The binder covers a patch of helix, strand and connecting loop on its target, a bacterial ABM domain-containing protein, where greasy side chains lie among charged ones. The binder is a nanobody, numbered sequentially along its chain rather than by an antibody scheme. All structures and binding outcomes here are computed, not measured.

Target: MFTVLATLKLQPGKEEEAEAVLQELAARVEAEEPGTLAYIFHRVQNEPTRIVVFEVYRDEGAFDAHRRGVLREFLGRLGPLLDSGSTKIEVLERIAGFQRS

Starting nanobody: QVQLVESGGGLVQPGGSLRLSCAASGSTGNFYFQGWYRQAPGKQRELVAHIFIDGDIDYADSVKGRFTISRDNAKNTVYLQMNSLKPEDTAVYYCNELDIGRDPVNRGIMEMHFSWGQGTQVTVSS

A model of the two together, with the target as the first chain:
């Protein structure tokens, strides 16, 4: 498994528009990327310009396929909605836990 | 910290050509994509073209066959060749970059820098 935690910084005042695009992106990923096992967008409470994304891929190759596939198709629509600045991506190793179905 | 400076904008007649340049300083050369966007008065900023580190290129449908994005790796510069210009191409053109870096202290963390240039005006008018 290849696990990613990402933070995005949205342009102030574009939060509603950005979240609509992210909802569409999530739906496309669910439909088209069987190698993407989890793909979950979170708004940070009381920080409307911060989105945290929890991502689980079957392997690093599935992560690369996501970036070259569905995500790439959305970059043109997302770019104007993002603020300039650093975005953090953390690659995580699972040590324990569960997810109920 | 990446800084992007656009140049090459100007006034041109319909059917004419311009070449835009985007010089990047502070870039690691390890980028996900570099691109050109444009914003016409009263409109939202829109994609014109992306170039990815592997050489793949995406164009907006409205510019396919007329515009060409390219990169000079030695100069750390991205170009947009604009041919067969139309009045609807009138806009401020912005370059951008998503640069990928790593924090050498915290392995497994990738700090990406999303940057916009200041823009260069392109006006297509008879």
């Amino acid at each position: 498994m290849f696990t990613v935690l990402a933070t995005l910084k949205l342009q102030p005042g574009k939060e509603e528009e950005a979240e609509a695009v992210l909802q569409e992106l999530a739906a496309r990923v669910e439909a088209e990327e069987p190698g993407t096992l989890a793909y979950i967008f979170h708004r940070v409470q009381n920080e409307p310009t911060r989105i945290v994304v929890f991502e689980v891929y079957r392997d690093e190759g599935a992560f690369d396929a996501h970036r070259r596939g569905v995500l790439r198709e959305f970059l043109g629509r997302l770019g104007p909605l993002l603020d300039s600045g650093s975005t953090k991506i953390e690659v995580l190793e699972r040590i324990a836990g569960f997810q109920r179905s | 910290q990446v800084q992007l400076v656009e140049s090459g904008g100007g006034l041109v007649q319909p059917g004419g050509s311009l070449r835009l340049s985007c010089a990047a300083s502070g870039s690691t050369g390890n980028f996900y994509f570099q691109g050109w966007y444009r914003q016409a008065p009263g409109k939202q900023r829109e994609l014109v073209a992306h170039i990815f580190i592997d050489g793949d290129i995406d164009y907006a449908d409205s510019v396919k066959g007329r515009f060409t994005i390219s990169r000079d790796n030695a100069k750390n510069t991205v170009y947009l060749q604009m041919n067969s210009l139309k009045p609807e191409d009138t806009a401020v053109y912005y370059c951008n970059e998503l640069d990928i870096g790593r924090d050498p202290v915290n392995r497994g963390i990738m700090e990406m820098h999303f940057s916009w240039g200041q823009g260069t005006q392109v006006t297509v008018s008879s």

Each step makes swaps in the nanobody and compares the result with the incumbent, the best design so far.

## Step 1: L98A, I100F, M110Y

Problem: In CDR3, Leu98 has no steady contact, Ile100 grazes the target's Arg67, and Met110 makes a backbone hydrogen bond with the target's Ile89. What do L98A, I100F and M110Y do together?

Solution: The design is superior by the score and becomes the incumbent. Phe100 packs against the target's Phe63, Arg67, Leu71 and Ile89. Tyr110 keeps the backbone bond, hydrogen-bonds to the target's Glu60 and covers its Phe63, Arg67, Ile89 and Val91. Ala98 makes no steady contact. The rings probably fill a greasy hollow, though no single swap can claim the gain.

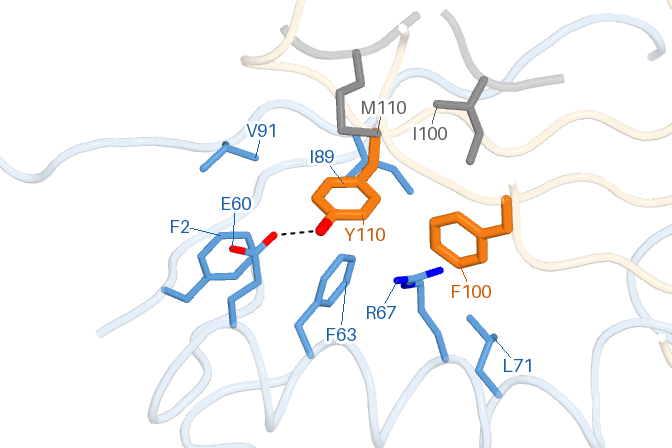
M110Y and I100F near the target's Phe63, Arg67 and Ile89, with old side chains gray, new ones orange and target residues blue. Throughout, dashed lines are the polar contacts of just the one model drawn; some don't hold up in repeat predictions, and the text doesn't count them.

## Step 2: I53D

Problem: Ile53 in CDR2 has no steady partner on the target. How does I53D fare?

Solution: By the score, it is inferior. Asp53 forms salt bridges with the target's Arg68 and Arg72, but the binder's Phe100 and Phe114 each lose some packing. Exposed salt bridges may not repay that loss.

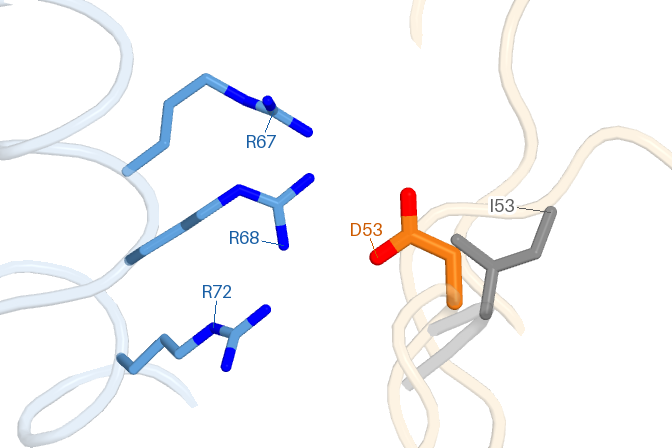
I53D beside the target's Arg67, Arg68 and Arg72.

## Step 3: F31Y

Problem: Phe31 in CDR1 also lacks a steady contact. Does the hydroxyl added by F31Y matter?

Solution: The variant is inferior by the score. Tyr31 finds no partner either, and the binder's Glu111 loses a hydrogen bond to the target's Ser86. The contacts offer no clear explanation.

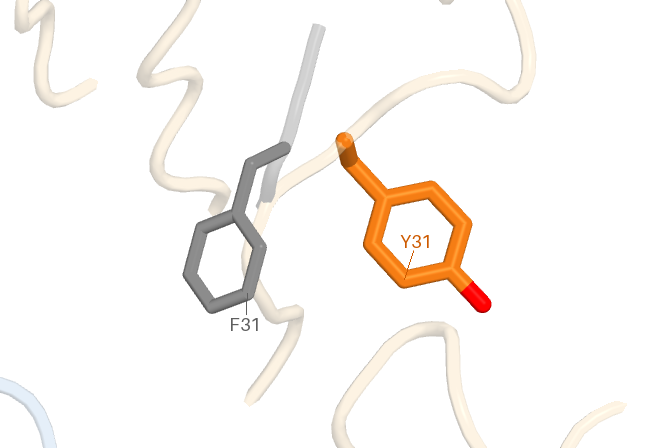
F31Y, with no target residue close enough to draw.

## Step 4: D56T, R102K, Y110D

Problem: Asp56 in CDR2 forms a salt bridge with the target's Arg72, Arg102 in CDR3 forms one with its Glu60, and Tyr110 covers the patch around its Phe63. What follows from D56T, R102K and Y110D?

Solution: This combination scores as inferior. The pose shifts, Thr56 holds Arg72 by only a hydrogen bond, Lys102 has no steady contact, and Asp110 just brushes the target's Ile89. Lost salt bridges and lost ring packing could both contribute.

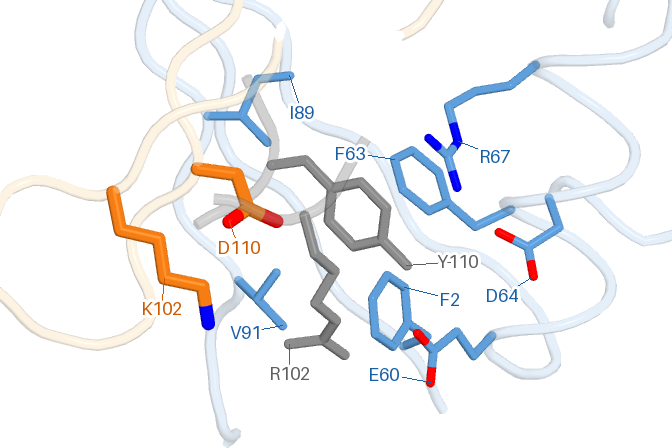
Y110D and R102K near the target's Glu60, Phe63 and Ile89.

## Step 5: Y110F

Problem: Tyr110 both packs on the target and hydrogen-bonds to its Glu60. What happens when Y110F removes the hydroxyl?

Solution: The score is about level, so the incumbent stays. Phe110 lies against the target's Phe2, Phe63, Ile89 and Val91 and keeps the backbone bond. The ring apparently matters more than the hydroxyl.

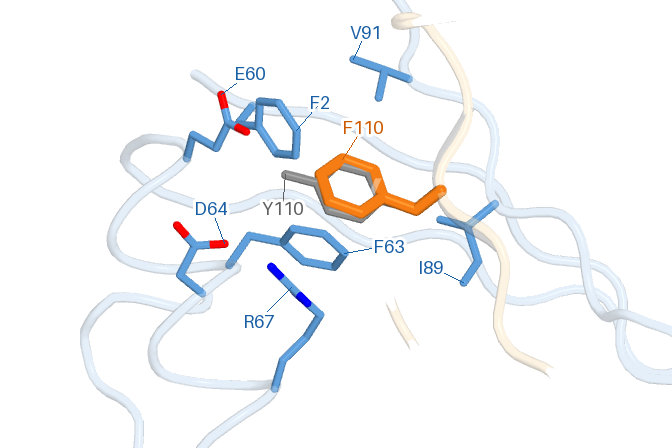
Y110F among the target's Phe2, Glu60, Phe63, Ile89 and Val91.

## Step 6: D54R

Problem: Asp54 in CDR2 pairs with the target's Arg72. What does reversing its charge with D54R do?

Solution: The result is far inferior by the score. Arg54 has no steady contact, the pose moves, and the binder's Asp56 loses its own bridge to Arg72. Repulsion between the arginines is a likely cause.

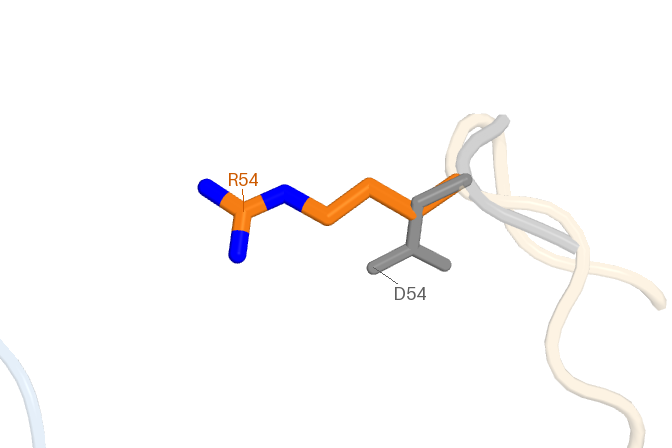
D54R, with no target residue within drawing range.

## Step 7: F33L, H113Y, F114W

Problem: Phe33 in CDR1 rests on the target's Leu75. In CDR3, His113 hydrogen-bonds to the target's Gly85 and Ser86, and Phe114 lies on its Gly79. Where do F33L, H113Y and F114W lead?

Solution: They roughly tie with the incumbent and are not kept. Leu33 still meets Leu75, Tyr113 packs without the hydrogen bonds, and Trp114 reaches Leu75 as well as Gly79. Gains and losses may cancel.

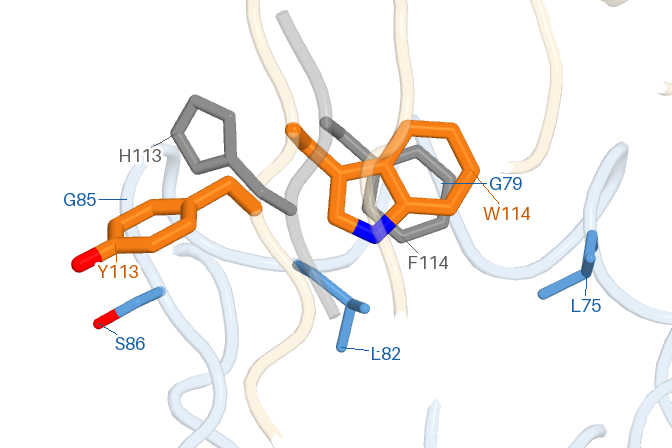
F114W and H113Y near the target's Leu75, Gly79, Gly85 and Ser86.

## Step 8: F33L, D56S, F100Y

Problem: Phe33 touches the target's Leu75, Asp56 pairs with its Arg72, and Phe100 sits between its Phe63 and Leu71. How do F33L, D56S and F100Y compare?

Solution: The score rates them inferior. Leu33 only skims Leu75, Ser56 replaces the salt bridge with a hydrogen bond, and Tyr100 keeps the old ring's contacts. The missing charge is a plausible culprit, but it is not isolated.

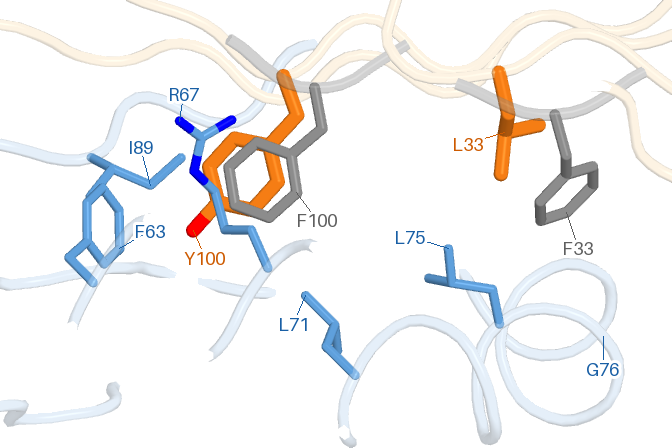
F100Y and F33L near the target's Phe63, Arg67, Leu71 and Leu75.

## Step 9: F52W

Problem: Phe52 in CDR2 leans on the target's Arg72. What does the larger ring of F52W bring?

Solution: The score hardly changes, and the incumbent holds. Trp52 touches both Arg72 and the target's Leu75. There seems to be room for extra bulk, but little reward.

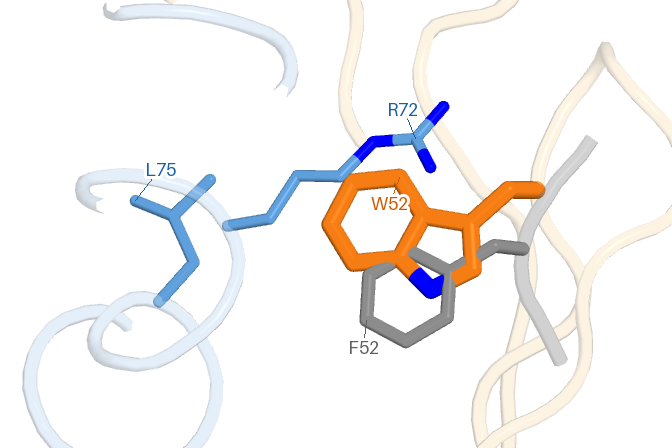
F52W beside the target's Arg72 and Leu75.

## Step 10: F52S, R102E

Problem: Phe52 packs against the target's Arg72, while Arg102 pairs with its Glu60. What comes of F52S with R102E?

Solution: By the score, the pair is far inferior. Ser52 scarcely reaches Arg72, Glu102 has no steady partner, and the binder's Asp54 loses its salt bridge. Removing the ring and placing an acid near Glu60 may each hurt.

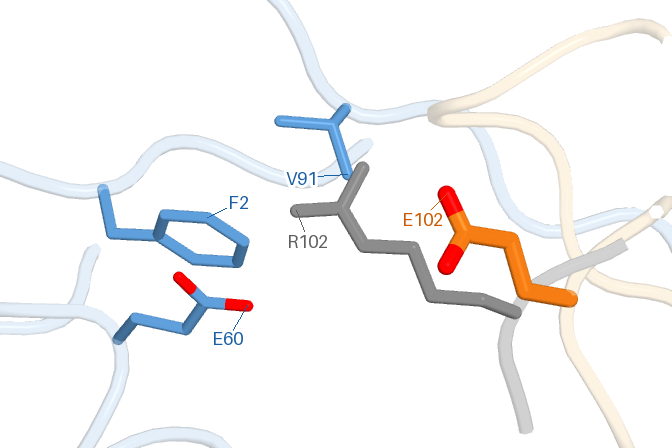
R102E near the target's Phe2, Glu60 and Val91.

## Step 11: H50E

Problem: His50 in CDR2 only grazes the target's Gly76. Does H50E make a difference?

Solution: It proves far inferior by the score. Glu50 grazes Gly76 too, so the contacts explain little. Perhaps an unpaired charge is costly so close to the helix.

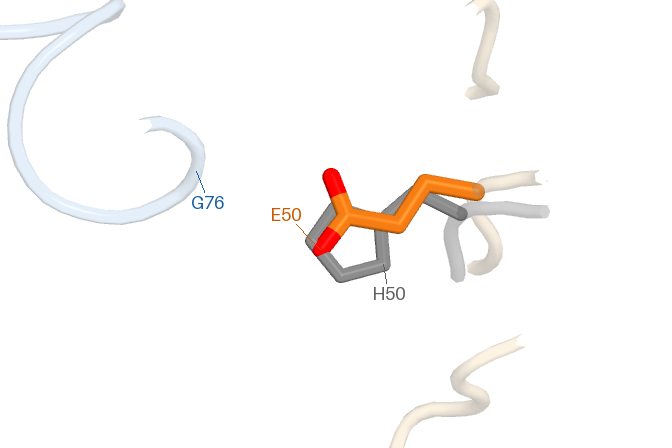
H50E beside the target's Gly76.

## Step 12: F31R, F33L, Y110G

Problem: Phe31 has no steady contact, Phe33 meets the target's Leu75, and Tyr110 covers its Phe63, Ile89 and Val91. What is the effect of F31R, F33L and Y110G?

Solution: The score puts this design far below the incumbent. Arg31 finds no partner and Leu33 keeps Leu75. Gly110 retains only the backbone bond, and the binder's Phe100 leaves Phe63. The rings at 100 and 110 may support each other, although Y110G is not tested alone.

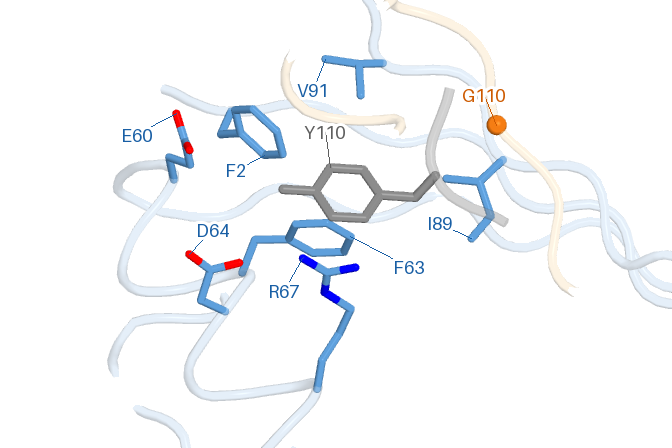
Y110G near the target's Phe63, Arg67, Ile89 and Val91.

## Step 13: D54N, F100H, M112L

Problem: Asp54 pairs with the target's Arg72, Phe100 packs around its Phe63, and Met112 in CDR3 lies on its Thr87, bonded backbone to backbone. How do D54N, F100H and M112L perform?

Solution: They are far inferior by the score. The complex cannot be modelled with confidence, so no new contacts can be trusted. A neutralized acid and a more polar ring are possible causes.

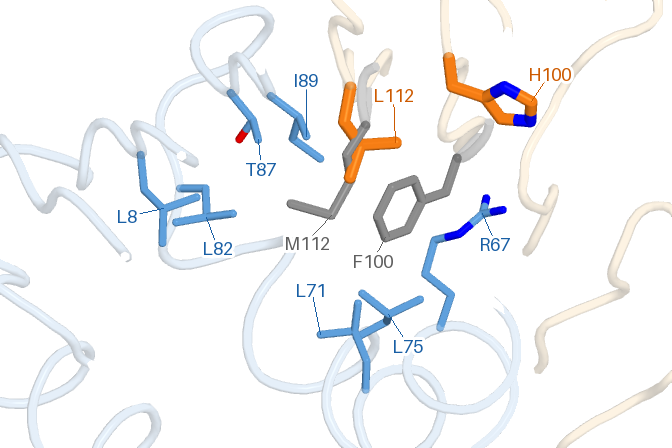
M112L and F100H near the target's Leu71, Leu75, Thr87 and Ile89.

## Step 14: F33Y, F100Y, G108A

Problem: Phe33 rests on the target's Leu75, Phe100 packs around its Phe63, and Gly108 in CDR3 makes a backbone bond with its Val91. What about F33Y, F100Y and G108A?

Solution: This set scores as far inferior. Tyr33 keeps Leu75, but Tyr100 touches only the target's Ile89 and Ala108 loses the backbone bond. Since Tyr100 keeps its contacts in step 8, the loop may need glycine's flexibility at 108, though that remains an inference.

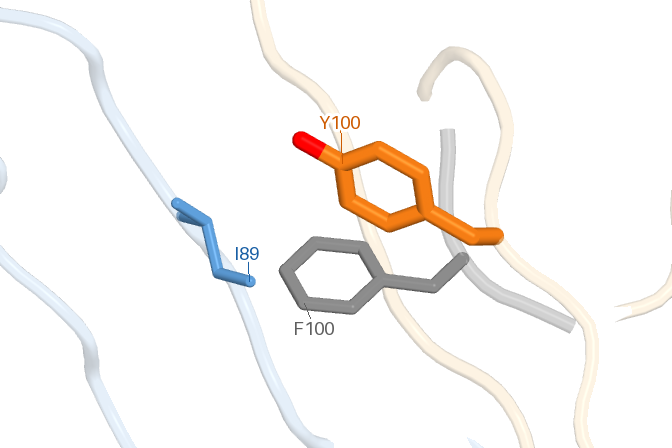
F100Y beside the target's Ile89.

## Step 15: M112L

Problem: Met112 packs on the target's Thr87 and bonds to its backbone. What does M112L do alone?

Solution: Superior by the score, it becomes the incumbent. Leu112 keeps the backbone bond and now packs on the target's Leu75. Its branched side chain probably fits better between strand and helix. This suggests that the loss in step 13 comes from the other swaps.

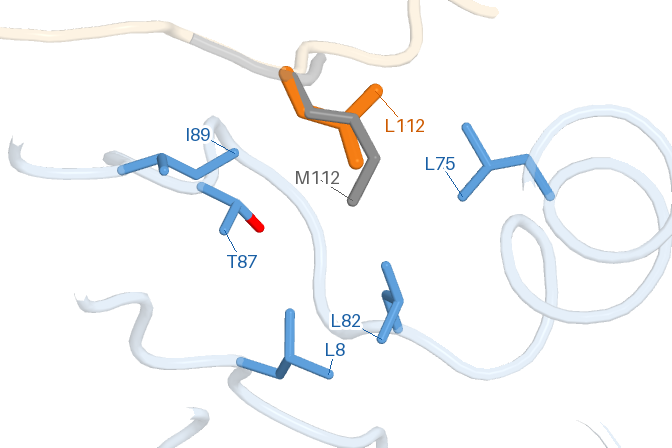
M112L among the target's Leu8, Leu75, Leu82, Thr87 and Ile89.

## Step 16: E111Y, H113K

Problem: In CDR3, Glu111 and His113 both hydrogen-bond to the target's Ser86, and His113 also touches its Gly85. How do E111Y and H113K fare?

Solution: The pair is superior by the score and is kept. Tyr111 packs on the target's Lys88 and Lys113 on its Ser86, without the old hydrogen bonds. A ring along lysine's greasy stem may outweigh those exposed bonds, but the swaps cannot be separated.

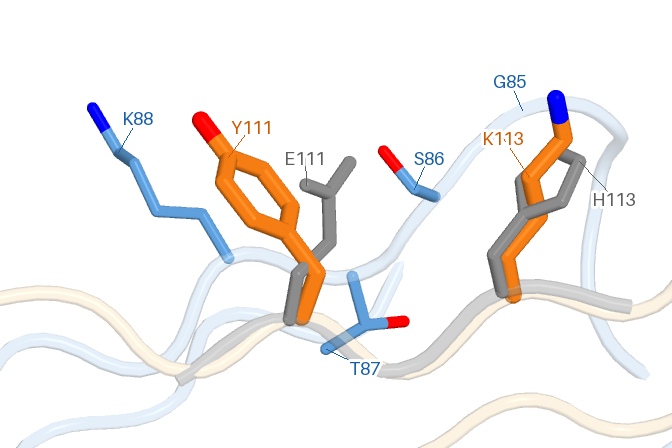
E111Y and H113K along the target's Gly85, Ser86, Thr87 and Lys88.

## What this target wants

The best design carries L98A, I100F, M110Y, E111Y, M112L and H113K, all in CDR3. It is far superior to the start by the score, and its predicted interface is confident.

Final nanobody: QVQLVESGGGLVQPGGSLRLSCAASGSTGNFYFQGWYRQAPGKQRELVAHIFIDGDIDYADSVKGRFTISRDNAKNTVYLQMNSLKPEDTAVYYCNEADFGRDPVNRGIYYLKFSWGQGTQVTVSS

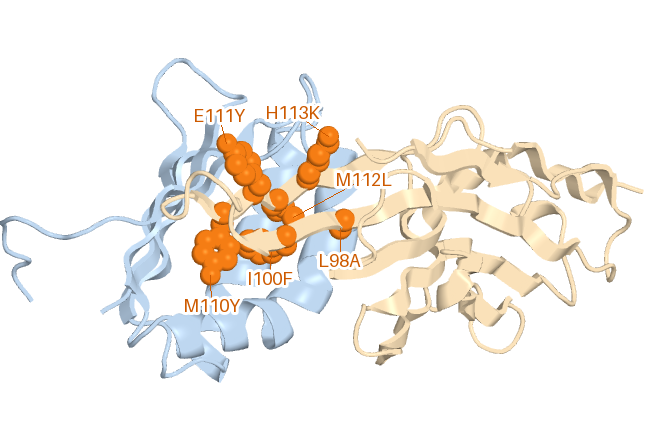
The final complex, with the target pale blue, the binder pale orange and the changed side chains as orange spheres.

The predictions favor a CDR3 that pairs with the target's strand, with binder positions 108, 110 and 112 bonded to the backbone of Val91, Ile89 and Thr87. They favor keeping glycine at 108, with phenylalanine at 100 and tyrosine or phenylalanine at 110 over the target's Phe63 and Ile89. Leucine at 112 suits the target's Leu75, which the binder's Phe33 and Phe114 also cover. Tyr111 and Lys113 are favored as a pair.

Around this core, the predictions favor acids at binder positions 54 and 56 and a ring at 52, all facing the target's Arg72, and arginine at 102 facing its Glu60. They disfavor reversing those charges, adding acids at 50 or 53, tyrosine at 31, and designs with a small or acidic residue at 110. A new salt bridge alone does not ensure better predicted binding.